The target is an SRPBCC domain-containing protein from Paenibacillaceae, or possibly one domain of it. The binding site spans several of its strands, a helical region and nearby loops.

Target sequence: MDVGQQYITSEGVSGEIRVVNQYQNIRLTWKNENWVKSSTLQIRTISNGSDKTTLSFHQENLPDINVREEMKMRWEETLNSLRTFI

The binder is a 118-residue nanobody, numbered sequentially rather than by an antibody scheme.

Starting sequence: QVQLVQSGGGLVQAGGSLRLSCAASVRIDTLHFLGWYRQAPGKQRELVADILFNVLEIYADSGKGRFTISRDNAKNTVYLQMNRLKPEDTAVYYCHAGVFGRRELDAWGQGTQVTVSS

Co-folded model of the target and the binder:
């Protein structure tokens, strides 16, 4: 991904890549078609000590608390769907 | 290290279709990034489509409605279906895979030429 690259999801979400640090984080804008303003999504790595690394999804500037809860659930499901190496 | 082997591509007339394939040496459902980029002569490499975190499909505006990314986990293969091709789609296409925090798992395919004649 490159800074300034615009994207659209299959669901019609649009946005732009704002920050790319391959080992630490990606920040992007995230806007559903019917929203007035874009939100900001940051995905970053968190070290848990030893060799383990986890992901954190943080999203700001969401329209309301109901959307905030919906997006939180979506990112939690995303994290749960990722398989770990054995 | 992750190895990515691409297939597909070639010469096609405008309006035609191609499907690109990229086979990975690891389980693709463990990858944080898995997608396609392209580079035309004299231009920077740009995103075409990506499956983020095994669930989020994103597309560049240039291919919206024409390109579809998909995967087959059993074959460890990602696909790019390109329809209604235009001469502006002429480029070398690269598959890319990676995992946050694991630089050794970041890999690029060898590239495949797509040429769209008018």

All structures here are modeled, and the outcomes drawn from them are predictions, not measurements. Each variant is built on and compared with the incumbent, the best design so far. Replacements always refer to the binder.

## Aspartate at 30

Q: What does T30D do in CDR1?

A: Predicted binding is essentially unchanged. Like threonine, the aspartate rests against target F85, and it adds packing and a hydrogen bond with target T84. Binder D29 and Y59 lose contacts, perhaps offsetting that gain. The starting design stays.

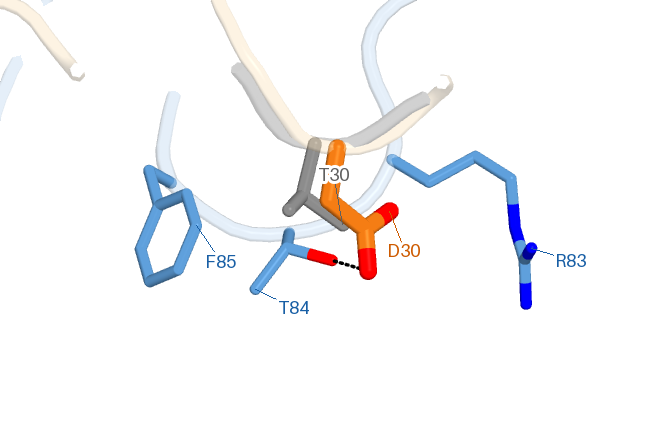
T30D near target R83, T84 and F85, with the old side chain gray, the new one orange and target residues blue. These views use one predicted model apiece and draw its polar contacts as dashes; the discussion ignores those that don't recur across predictions.

## Isoleucine at 30

Q: How about T30I instead?

A: This is predicted to improve binding. Target F85 remains the partner, and a fully nonpolar side chain plausibly suits its ring, although binder D29 and Y59 again lose contacts. The variant becomes the incumbent.

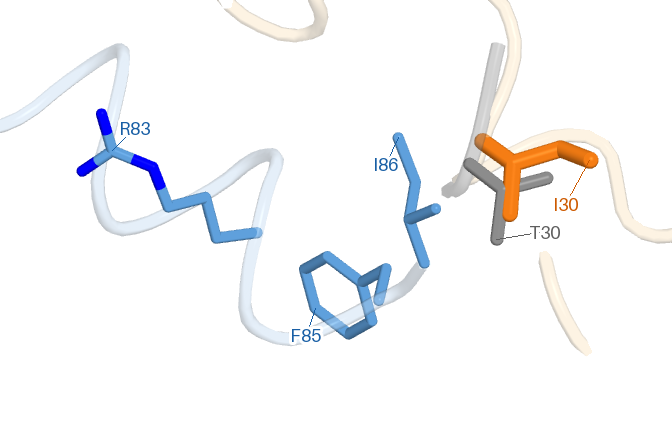
T30I beside target R83, F85 and I86.

## Positions 52 and 106

Q: What follows from L52P with D106G?

A: The variant is far less likely to bind, by the model, and is discarded. Binder L52 lay against target M1, and D106 hydrogen-bonded to target Q22. No reliable pose emerges, but proline may distort CDR2, and glycine has no side chain to make that bond.

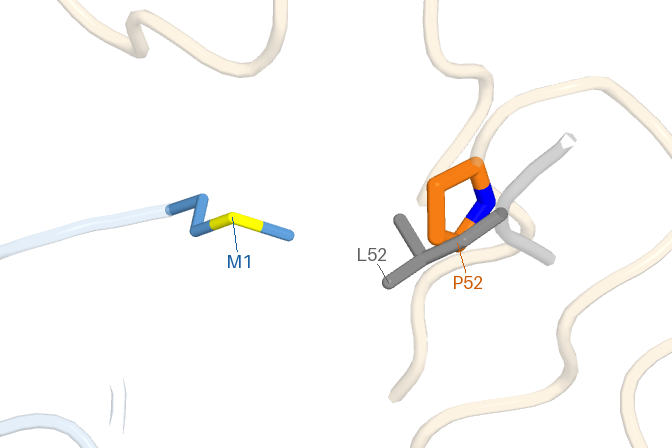
L52P with target M1.

## CDR2 and CDR3 together

Q: How do F53S, L56S, F100W and R102Y fare?

A: They are predicted to impair binding severely, so the incumbent stands. Binder F53 touched target I43, L55, F57 and L82, L56 touched target W30, and F100 covered a patch around target I26. Serines probably leave nonpolar surface unfilled, though without a dependable pose no single replacement can be blamed.

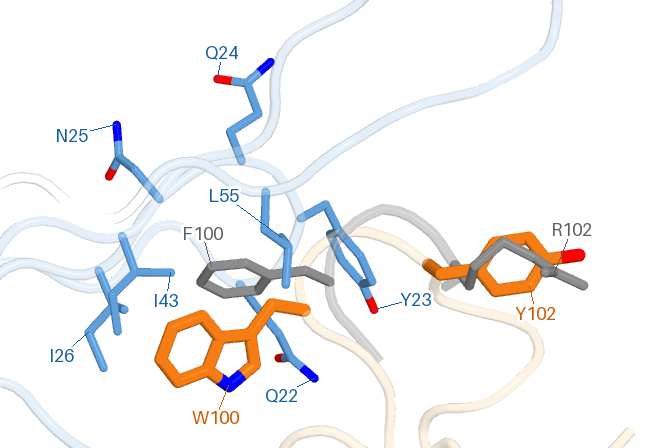
F100W and R102Y laid onto the earlier pose, near target Y23, I26, I43 and L55.

## Positions 58 and 106

Q: What about I58L with D106W?

A: The model makes this variant less likely to bind, and it is dropped. Binder I58 sat against target Y7, and leucine branches differently, while tryptophan removes the acid that bonded to target Q22. Either could matter, as the new pose is uncertain.

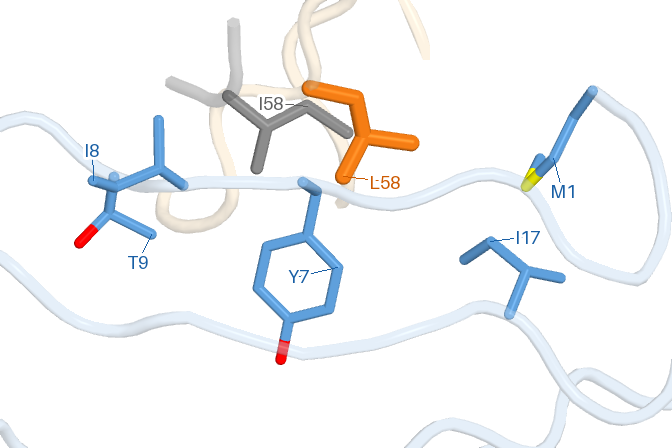
I58L among target M1, Y7, I8, T9 and I17.

## Along CDR2

Q: What happens with L52E, F53W, I58L and Y59D?

A: They are predicted to destabilize the complex greatly and are not kept. Charges replace binder L52, beside target M1, and Y59, whose backbone paired with target I8. Tryptophan may also crowd the space F53 occupied. These are guesses, since the model settles on no pose.

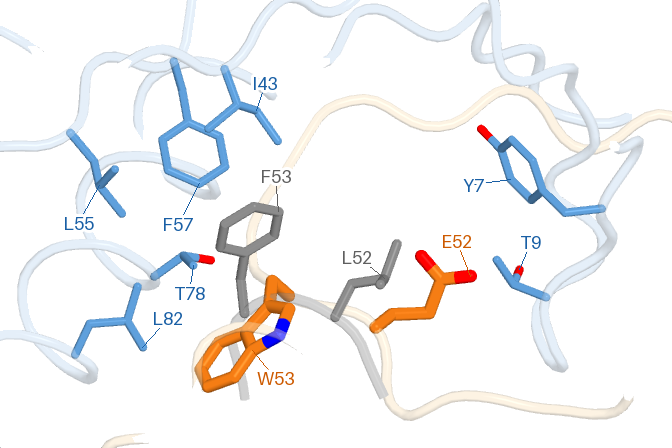
F53W and L52E laid onto the earlier pose, near target Y7, I43, L55, F57 and L82.

## CDR1 and CDR2 together

Q: What comes of D29I, F53L, N54S and L56F?

A: The set is predicted to improve binding greatly and becomes the incumbent. Where binder L56 reached only target W30, F56 nestles among target Y7, L28, W30, I43 and W75. Binder L53 gives up target L55, while I29 and S54 merely graze the helix.

The binder also shifts, and backbone pairing with target I8 passes from its Y59 to E57. Filling an aromatic-rich pocket with F56 is the likeliest source of the gain, though this variant cannot isolate it.

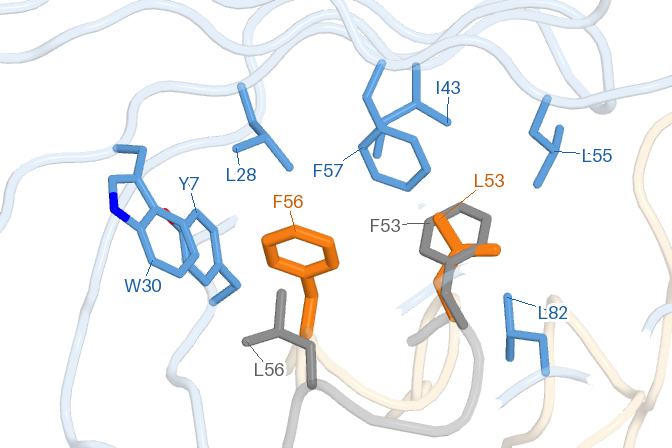
F53L and L56F among target Y7, L28, W30, I43, L55, F57 and L82.

## Positions 58 and 101

Q: What is the effect of I58V with G101L?

A: Binding is predicted to be badly impaired, and both are rejected. Binder I58 touched target M1, Q5, Y7 and I17, but the shorter valine keeps only Y7. Binder L101 gains packing on target Y23, T45 and T53, yet loses glycine's backbone hydrogen bond to Y23. Either loss could contribute.

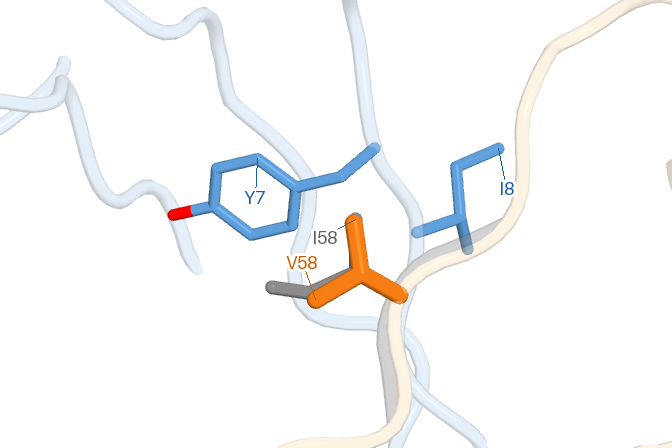
I58V near target Y7 and I8, with the old binder laid onto the new pose.

## Positions 55 to 58

Q: How does the run V55N, F56N, E57A and I58L perform?

A: By the model it is much less likely to bind, leaving the incumbent in place. No trustworthy pose results. Asparagine seems a poor substitute for binder F56 among target Y7, W30 and W75, and the neighboring replacements may disturb the backbone pairing with target I8.

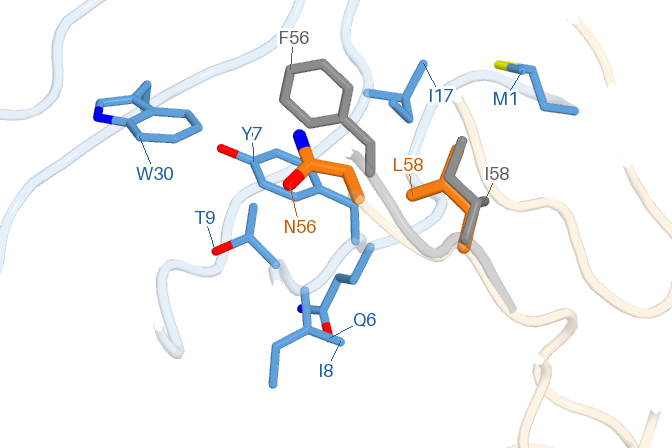
F56N and I58L laid onto the earlier pose, near target M1, Y7, I8, I17 and W30.

## Across the CDRs

Q: What do I29L, F56S, F100Y and D106A bring?

A: They are predicted to destabilize the complex sharply and are set aside. Binder S56 trades the pocket for a hydrogen bond to target R74. Binder Y100 keeps target Y23 and L55 but loses Q24, I26, I43 and T45, and A106 no longer hydrogen-bonds to target Y23. The pose moves, and lost nonpolar packing probably outweighs binder L29's new contact with target F85.

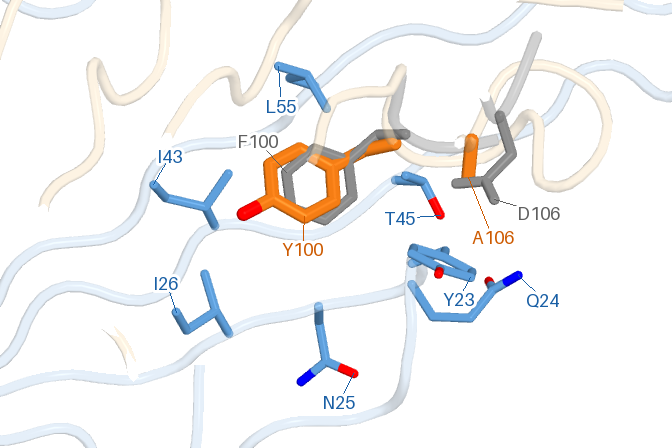
F100Y and D106A near target Y23, I26, I43, T45 and L55.

## Positions 33 and 102

Q: Where do F33G and R102L lead?

A: The pair is predicted to impair binding heavily and goes no further. Binder F33 leaned on target M1, Y23 and I26, whereas R102 only brushed target D51. Removing the ring is the more obvious suspect, but there is no credible pose to check.

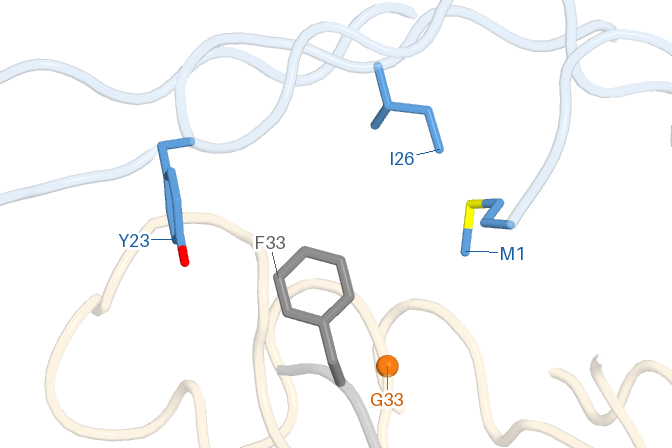
F33G with target M1, Y23 and I26.

## Positions 29, 30, 52 and 53

Q: What results from I29G, I30T, L52W and L53F?

A: This combination is predicted to stabilize the complex and takes over as incumbent. Binder W52 adds target I17 to leucine's partners, M1 and I26. The restored F53 adds target I26 and L55 to I43, F57 and L82. Binder G29 and the restored T30 only skim the helix, so the larger rings plausibly supply the gain by covering more nonpolar surface.

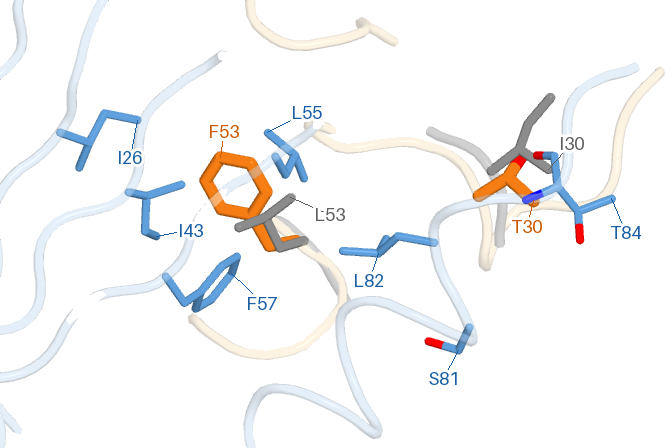
L53F and I30T near target I26, I43, L55, F57, L82 and T84.

## Tryptophan at 57

Q: What does E57W do?

A: It leaves predicted binding about level, so E57 stays. Both residues pack against target I8 and pair with its backbone. That hydrogen bond needs no particular side chain, which may explain the tolerance.

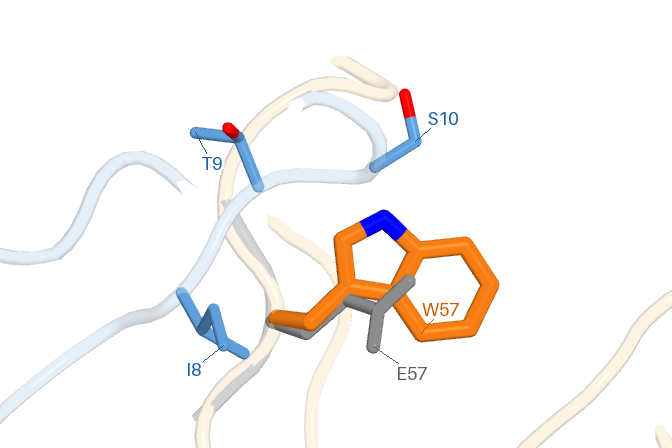
E57W alongside target I8, T9 and S10.

## Asparagine at 56

Q: What does F56N do alone?

A: It is predicted to impair binding drastically, and F56 is retained. The ring's contacts with target Y7, L28, W30, L41, I43 and W75 give way to a hydrogen bond with target R74. The binder shifts, its W52 and F53 leave target I26, and its E57 loses the backbone pairing. This lone replacement suggests that F56 anchors the whole arrangement.

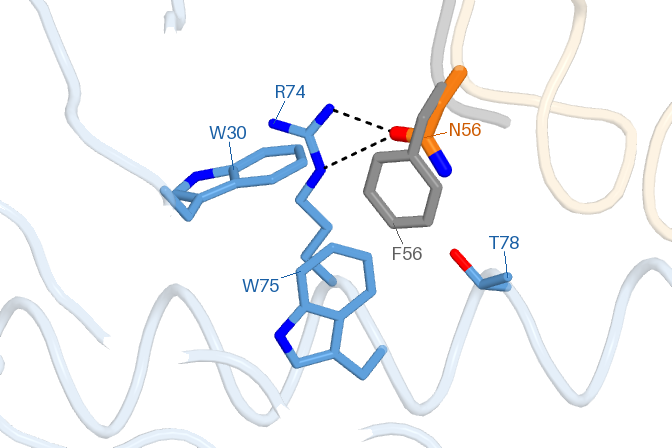
F56N near target W30, R74, W75 and T78, with the old binder laid onto the new pose.

## Positions 30, 53, 101 and 102

Q: How do T30N, F53L, G101W and R102M turn out?

A: The model finds the variant far less likely to bind, and it is abandoned. Binder L53 loses target I26, I43 and L55, while W101 settles against target T45, T53, T54 and L55. In the shifted pose, binder F56 loses target Y7 and L28. Leucine at 53 appeared in an earlier improvement, so its surroundings probably matter: bulky W101 may displace the binder.

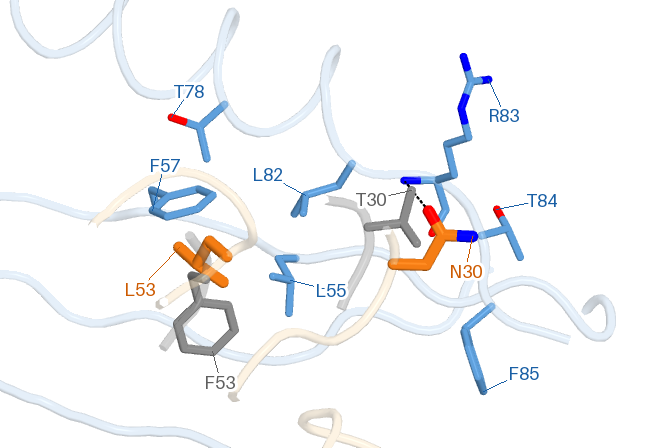
F53L and T30N near target L55, F57, T78, L82, R83 and F85.

## Positions 32, 53, 102 and 103

Q: And H32W, F53L, R102S and R103N?

A: These are predicted to destabilize the complex markedly, and none is adopted. Binder W32 adds target T53 to histidine's partners, L55 and L82, while N103 loses arginine's hydrogen bond to target Y23. Again the pose shifts, binder L53 retreats and F56 loses target Y7 and L28. The added ring may crowd the site.

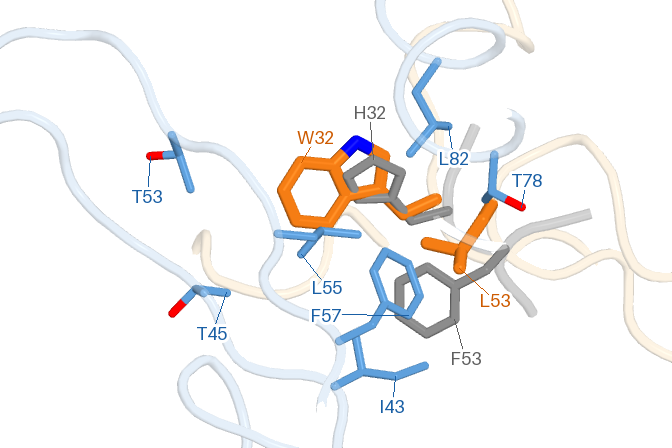
F53L and H32W near target I43, T53, L55, F57 and L82.

## Positions 27, 30, 53 and 55

Q: What is the outcome of R27T, T30V, F53Y and V55Y?

A: The variant is much less likely to bind, by the model, so the incumbent remains. Binder Y55 gains hydrogen bonds to target E11 and W30, but F56 loses its contact with that tryptophan, and Y53 loses target F57. Positions 27 and 30 make little contact. The tyrosines may disturb the nonpolar core more than their polar groups repay.

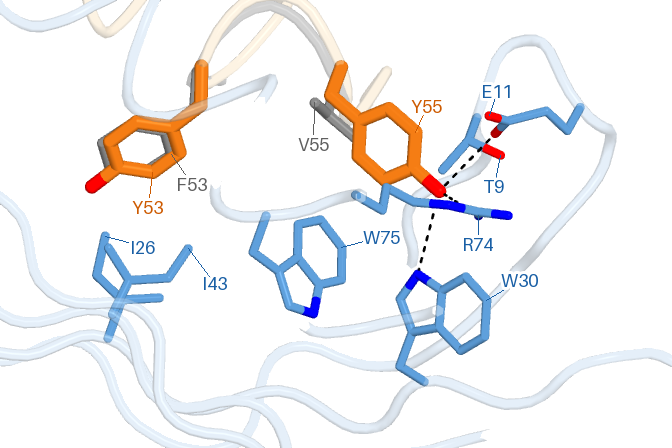
F53Y and V55Y near target E11, I26, W30, I43 and W75.

## Positions 54 and 103

Q: What happens with S54D and R103P?

A: They are predicted to improve binding, and both are kept. Binder position 54 just grazes the helix, now at target S81 instead of L82. Binder P103 still packs against target Y23 but lacks arginine's hydrogen bond. Proline might stiffen CDR3, but the contacts do not explain the gain.

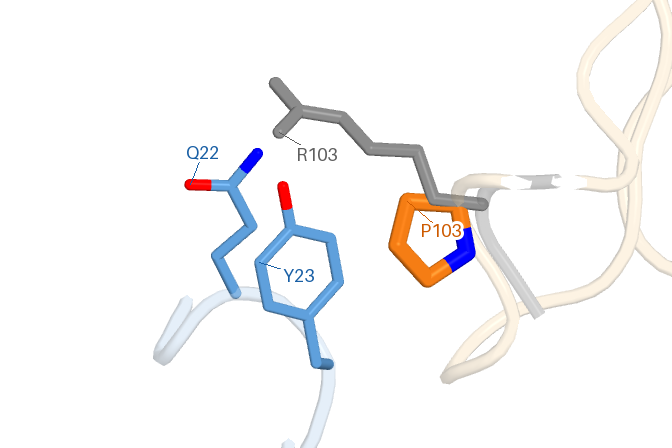
R103P beside target Q22 and Y23.

## What the target wants

That last variant is the best overall. It differs from the start by D29G, L52W, N54D, L56F and R103P, and is far more likely to bind, by the model, with a confidently predicted interface.

Final sequence: QVQLVQSGGGLVQAGGSLRLSCAASVRIGTLHFLGWYRQAPGKQRELVADIWFDVFEIYADSGKGRFTISRDNAKNTVYLQMNRLKPEDTAVYYCHAGVFGRPELDAWGQGTQVTVSS

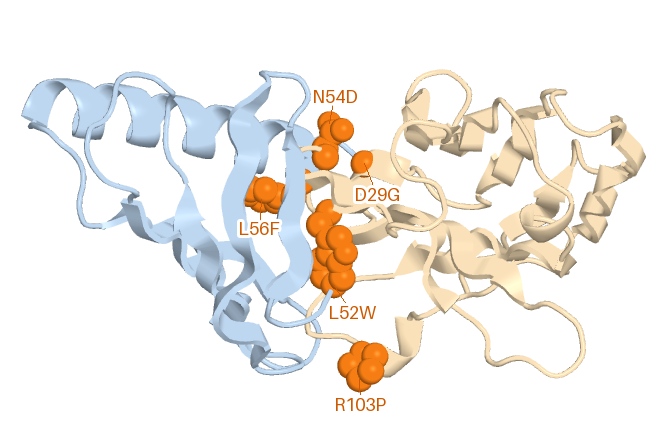
The final complex, with the target pale blue, the binder pale orange and side chains that differ from the start as orange spheres.

The predictions favor an aromatic core in CDR2. The firmest evidence is for binder F56, in the pocket lined by target Y7, L28, W30, L41, I43 and W75. Beside it, binder F53 covers target I26, I43, L55, F57 and L82, and W52 covers target M1 and I26.

Around that core, the favored design keeps binder I58 against target Y7 and F100 against target Y23 through I26. Binder position 57 pairs with the backbone of target I8 and accepts either glutamate or tryptophan, while position 30 tolerates varied chemistry.

Above all, the predictions argue against small polar residues at binder position 56, even when they gain a hydrogen bond. Changing binder F33, I58 or F100, or adding bulk at 32, 55 or 101, also looks risky, though these were tested only in combination with other replacements.